User: The target is bacterial ribose 5-phosphate isomerase B: MSEVIGSTSVIVFGCDHAGFLLQQHLMEKVKAHGFHVIDCGTDDELSVDYPDFAERVAERILHQKAEKGILICGTGMGMAIAANRHRGIRAACCYDANQATIARQHNDINVLCLGSRLSDEAVAFECVMAFLKTDFDGGRHQRRLDKIDKNAA

The starting minibinder is: DPDNRLQLVYAEKRGDYTELLLKHKKDRPLVKGRREAKKFFRSLGFNVESIDYYNPEEKKFEAKIFIWR

In silico complex, binder last:
């Protein structure tokens, strides 16, 4: 693990059944662009409960096994709600690249949530690349995040 | 399908864990085969983690699987 992780960003994916096909597409493209991937499932299109996969992704980020995560369900909203219950996770739904860029720059999100029913594959991939390549701006944005973290349970 | 079979390149002990390197015989993603391998080792009682990536030097998708007690 150390040789691969030490030179390359590791991205963790998780989805429910509605996100399965989009996740397969995105993982292939992300790997082709030089990222390393942890696949937390789901493993097929059979019905599952999305909070289980939000938990798997959050765990990998909080234990420093992955730098950033991508969660996919039908709309992305359930994934964002579930992921944000984990202290240290900042998850947001983004449906275009500009939203993902701003969420990175201003909100330091470490989890991108996508809706397989709300974004086509090309738009979803543009969101992913914006998310993966955009730095946090810091400054006043950090002070605001510190207030969120001060009150987190 | 023989044309889609996984290739186990090595299995090497690395301190507290064992590392396996898997490749597809063709230039294809390894997702199904890697999932099956993880299920197999979990059924034997191991803790299992994996990382998938594209190896640009060999132009192949690879997976490393880590197993430990």
């Amino acid at each position: 693990m150390s040789e691969v992780i030490g030179s390359t960003s590791v991205i963790v994916f998780g989805c429910d059944h509605a996100g399965f096909l989009l996740q397969q597409h995105l993982m292939e493209k992300v790997k082709a662009h030089g990222f390393h991937v942890i696949d937390c499932g789901t493993d097929d299109e059979l019905s599952v409960d999305y909070p289980d996969f939000a938990e798997r992704v959050a765990e990998r980020i909080l234990h420093q096994k992955a730098e950033k995560g991508i969660l996919i369900c039908g709309t992305g909203m359930g994934m964002a709600i579930a992921a944000n219950r984990h202290r240290g996770i900042r998850a947001a739904c983004c449906y275009d690249a500009n939203q993902a860029t701003i969420a990175r720059q201003h909100n330091d999100i470490n989890v991108l949530c996508l809706g397989s029913r709300l974004s086509d594959e090309a738009v979803a991939f543009e969101c992913v690349m914006a998310f993966l390549k955009t730095d946090f701006d810091g400054g006043r944005h950090q002070r605001r995040l510190d207030k969120i973290d001060k009150n987190a349970a | 399908d023989p044309d889609n079979r996984l290739q186990l390149v090595y299995a090497e002990k690395r301190g507290d864990y064992t590392e396996l390197l898997l490749k597809h015989k063709k230039d294809r993603p390894l997702v199904k085969g890697r999932r099956e391998a993880k299920k197999f080792f979990r059924s034997l009682g191991f803790n299992v983690e994996s990382i998938d990536y594209y190896n640009p030097e060999e132009k192949k998708f690879e997976a490393k699987i880590f197993i430990w007690r």

Reply: Every structure and effect described here comes from computational prediction, not measurement.

User: Binder E49, on strand 3, forms a salt bridge with target R60. Is swapping E to M at position 49 likely to gain or lose affinity?

Reply: It is predicted to lose a great deal. No reliable binding arrangement emerges, probably because neutral methionine cannot replace the charge pair.

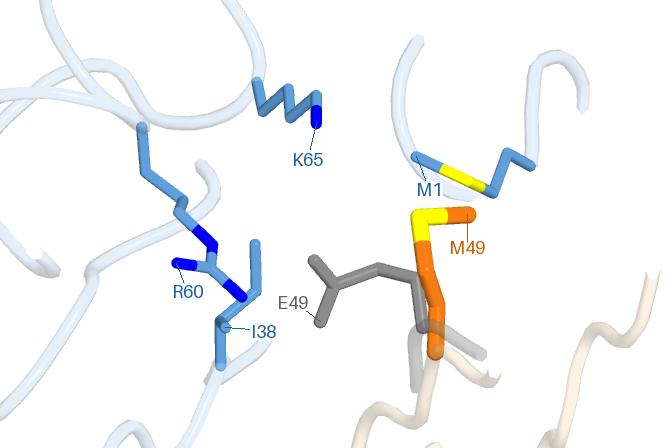
E to M at position 49 on the parent's pose, with the old side chain gray, the new one orange, and target M1, I38, R60 and K65 blue. These views use one predicted model apiece and draw its polar contacts as dashes; the discussion ignores those that don't recur across predictions.

User: Binder I51, on strand 3, rests against target I5 and H36. Does I to V at position 51 tighten binding?

Reply: No, predicted binding is essentially unchanged, so the parent stays. Valine keeps both contacts and adds target I38, while binder E49 meets target M1. A smaller branched hydrophobe apparently suffices.

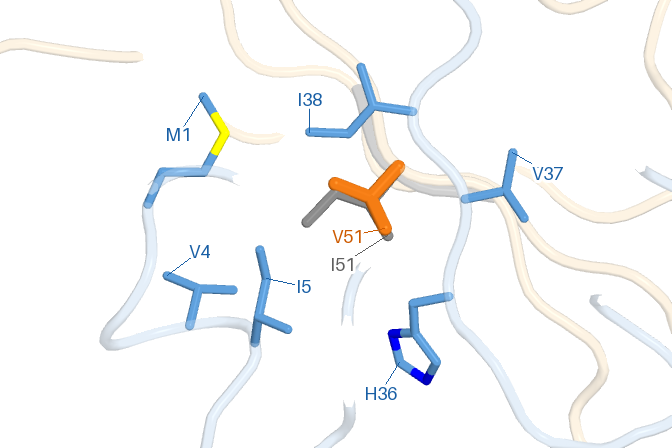
I to V at position 51, with target I5, H36 and I38.

User: Binder R35, on helix 1, forms salt bridges with target D39 and D43, lies against D43, and hydrogen-bonds to the T42 and D43 backbone. Is R to L at position 35 likely to be harmful?

Reply: Yes, likely very harmful. No convincing complex is predicted, presumably because leucine supplies neither the charge nor the hydrogen bonds.

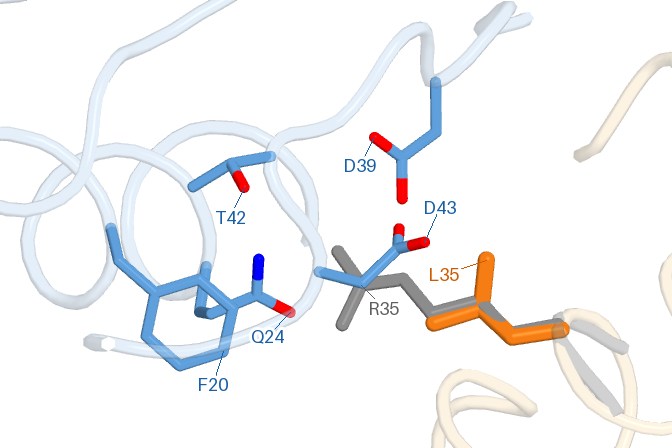
R to L at position 35 on the parent's pose, with target D39, T42 and D43.

User: Estimate whether R to P at position 35, replacing that same arginine, improves, impairs or maintains binding.

Reply: It is expected to impair binding severely, leaving the mutant's placement uncertain. Proline cannot pair with the target's aspartates and may also distort the helix.

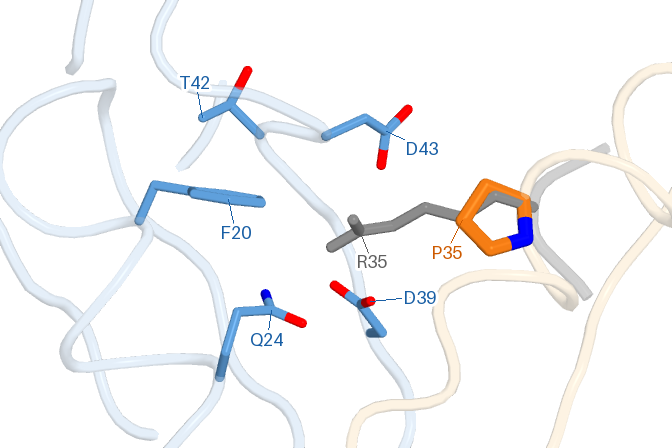
R to P at position 35 on the parent's pose, with target D39, T42 and D43.

User: Binder F61, on strand 4, leans on target K31. Imagine a mutant differing only by F to K at position 61. How would its affinity compare?

Reply: Predicted affinity is much lower, with no dependable docking. The swap probably trades nonpolar packing against the target's lysine for repulsion.

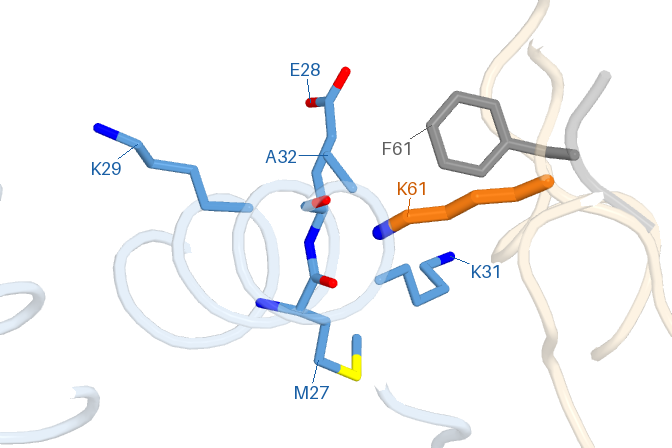
F to K at position 61 on the parent's pose, with target E28 and K31.

User: Is the interaction likely to be reinforced by R to K at position 35, where arginine holds target D39, T42 and D43?

Reply: No, it is predicted to be undermined. Lysine keeps both salt bridges and the D43 packing, and binder I51 gains target I38, but the backbone hydrogen bonds disappear. Charge seems to do only part of arginine's job.

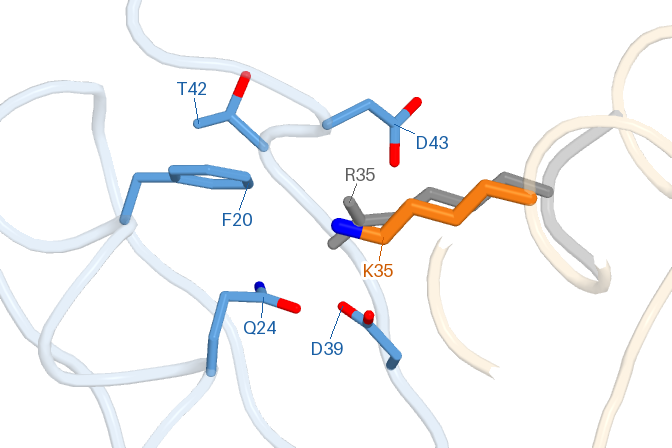
R to K at position 35, with target D39, T42 and D43.

User: Assess whether E to R at position 49, replacing the partner of target R60, gains or loses affinity.

Reply: A large loss is predicted, with no trustworthy complex. Two arginines would likely repel, though methionine's result suggests that removing the acid is damaging enough.

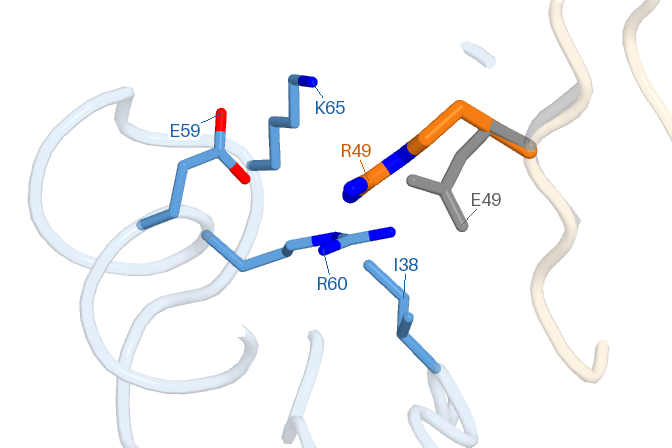
E to R at position 49 on the parent's pose, with target E59, R60 and K65.

User: Binder V31, on helix 1, only grazes target Q24, K31 and D39. Does the mutant with V to R at position 31 bind more tightly?

Reply: Yes, it is predicted to bind far more tightly, and it becomes the parent. Arginine lies against target Q24 and hydrogen-bonds to it. Binder D27 takes over from binder P29 against target E28 and forms a salt bridge with target K31. These gains apparently outweigh two like-charge pairings: binder R31 near target K31, and binder D27 near target E28.

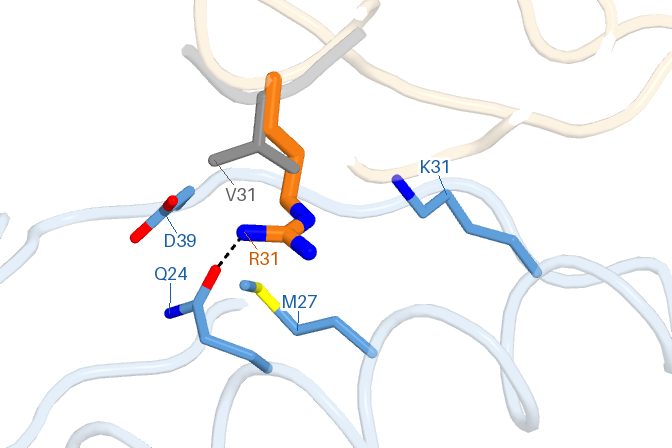
V to R at position 31, with target Q24, M27, K31 and D39.

User: Is R to H at position 31, replacing that new partner of target Q24, likely to be harmful?

Reply: Yes, the predicted harm is large. Histidine hydrogen-bonds to target Q24 and K31 and also touches M27 and E28, while binder R35 gains target F20. However, binder D27 loses its contacts, including the salt bridge, which may matter more.

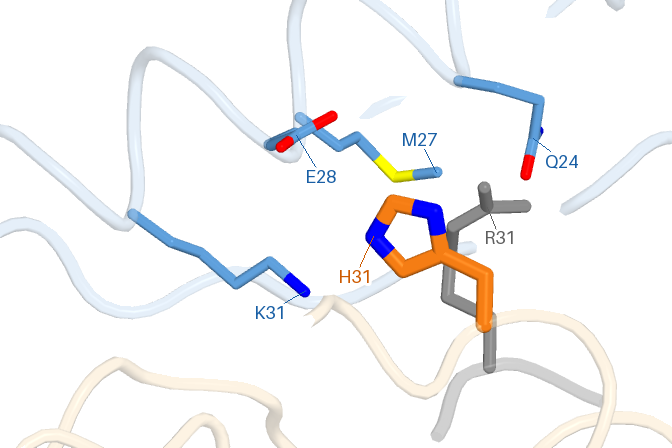
R to H at position 31, with target Q24, M27, E28 and K31.

User: Binder P2 sits in a loop without lasting target contact. Estimate how P to D at position 2 affects binding.

Reply: It greatly impairs modelled binding, and no clear binding mode remains. The contacts do not explain this.

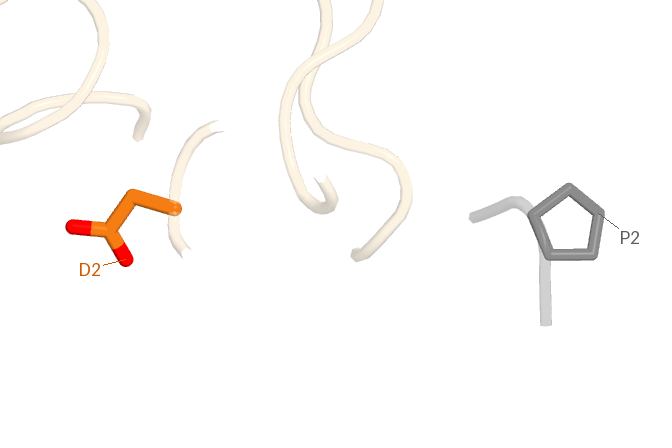
P to D at position 2 on the parent's pose, with no target residue close enough to draw.

User: Binder R34, on helix 1, lies against target D39 in a salt bridge. With only R to H at position 34 changed, how would affinity compare?

Reply: Computed affinity is far below the parent's. Histidine makes no stable target contact, probably being too short and mostly uncharged. Binder D27 also disengages, while binder P29 returns to target E28.

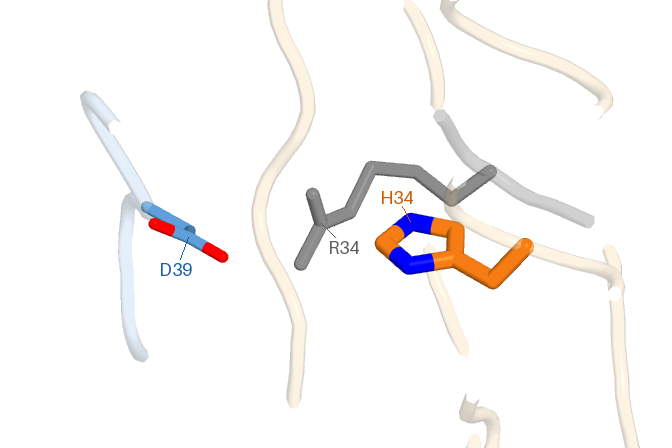
R to H at position 34, with target D39.

User: Binder D52, on strand 3, packs and pairs charges with target K31, and shares a backbone hydrogen bond with target V37. Does D to E at position 52 reinforce the interaction?

Reply: No, it is predicted to undermine it badly. Glutamate keeps those contacts, but its extra length may bring repulsion from target D39, now close by. Binder R34 also nears target K31, and binder D27 lets go. New contacts from binder P29 and R35 to target E28 and F20, respectively, apparently cannot compensate.

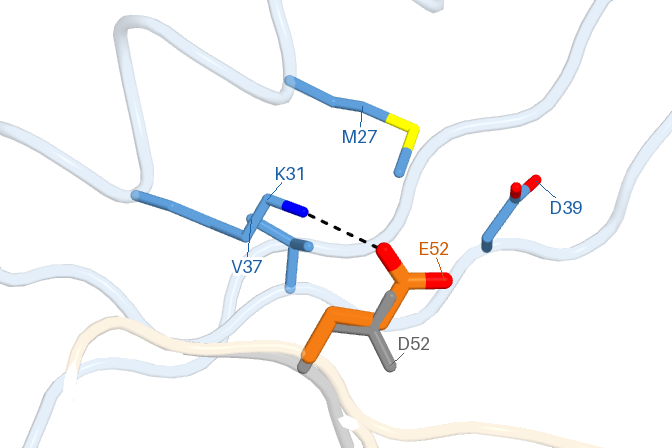
D to E at position 52, with target K31, V37 and D39.

User: Binder S50, on strand 3, just brushes target V37 and I38. Is S to F at position 50 likely to gain or lose affinity?

Reply: A steep loss is expected, with no reliable placement. The bulky ring might obstruct the strand's approach, but the contacts leave the cause open.

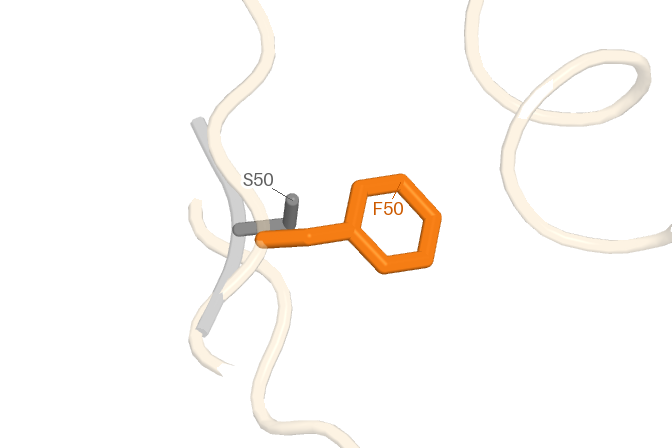
S to F at position 50, with no target residue close enough to draw.

User: Binder K59, on strand 4, has no persistent target contact. Does K to E at position 59 tighten binding?

Reply: Yes, predicted binding is tighter, and this mutant, which retains binder R31, becomes the parent. Glutamate makes no lasting contact either, so direct contacts do not explain the gain. Longer-range electrostatics is one possibility.

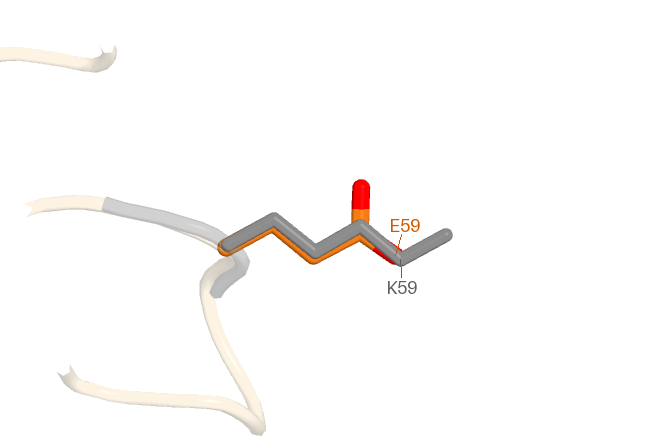
K to E at position 59, with no target residue close enough to draw.

User: Is D to N at position 52, where aspartate engages target K31 and V37, likely to be harmful?

Reply: Yes, likely very harmful, with no credible complex predicted. Asparagine is similar in size but neutral. Alongside the glutamate result, this suggests that both charge and length matter.

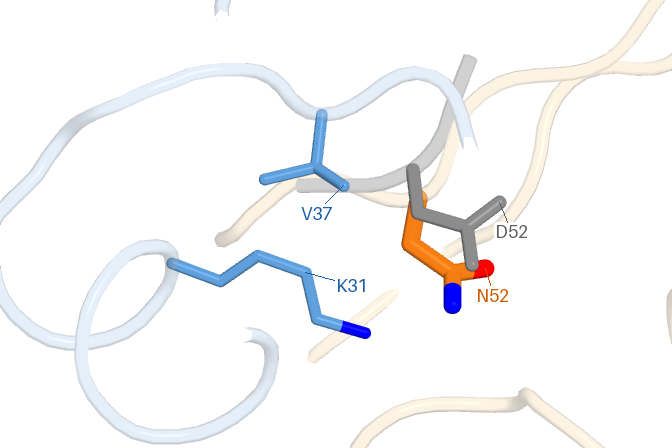
D to N at position 52 on the parent's pose, with target K31 and V37.

User: Binder R35 now touches target F20 and D43, hydrogen-bonds to Q24, and pairs with D39 and D43. Estimate the effect of R to G at position 35.

Reply: Predicted binding is sharply impaired. Glycine holds none of those contacts, presumably because it has no side chain to reach them.

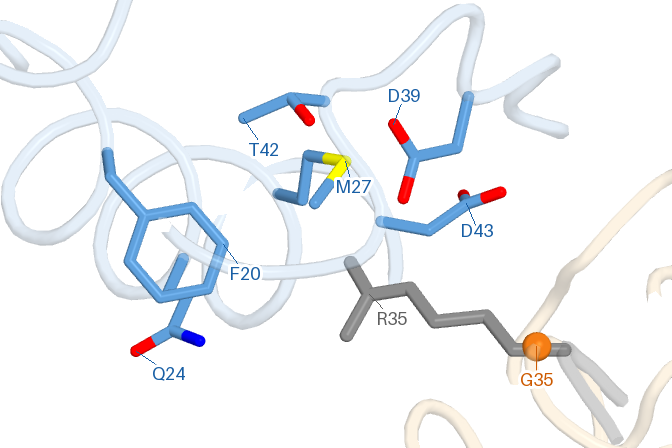
R to G at position 35, with target F20, Q24, D39 and D43.

User: Imagine only R to M at position 34, replacing the other arginine paired with target D39. How would affinity compare?

Reply: Expected affinity is much lower. Methionine has no stable hold on the target, and binder R35 loses its hydrogen bond to target Q24. As with histidine, the missing salt bridge is the likely cause.

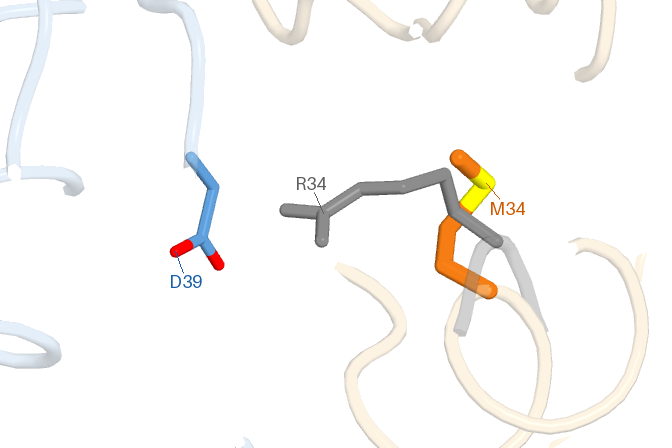
R to M at position 34, with target D39.

User: Which design ranks best overall?

Reply: The one carrying V to R at position 31 and K to E at position 59. Its interface is confidently modelled, and it is predicted to bind far better than the start: DPDNRLQLVYAEKRGDYTELLLKHKKDRPLRKGRREAKKFFRSLGFNVESIDYYNPEEEKFEAKIFIWR

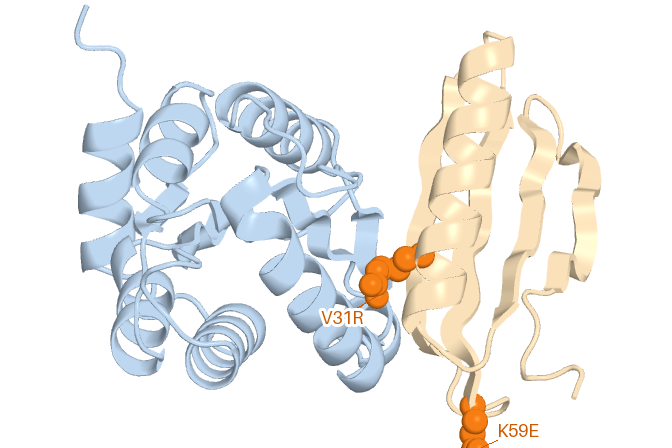
The final complex, with the target pale blue, the binder pale orange, and side chains differing from the start as orange spheres.

User: What does this target want from a binder?

Reply: The predictions favor three arginines on helix 1: R31 to hydrogen-bond with target Q24, R34 to pair with target D39, and R35 to engage target F20, Q24, D39 and D43. They also favor acids facing the target's basic residues, with binder E49 at target R60 and the short binder D52 at target K31. Binder D27 may help there too, though no swap isolates it.

For packing, binder I51 and Y53 meet target H36, while binder Y54 and F61 cover target K31. Position 51 tolerates valine in the starting design. Away from the contacts, the predictions prefer glutamate to lysine at binder position 59 and proline to aspartate at position 2.

They disfavor neutralizing or reversing the salt-bridging charges, placing lysine at 61 or a bulky ring at 50, and even seemingly mild swaps such as histidine at 31, lysine at 35 or glutamate at 52.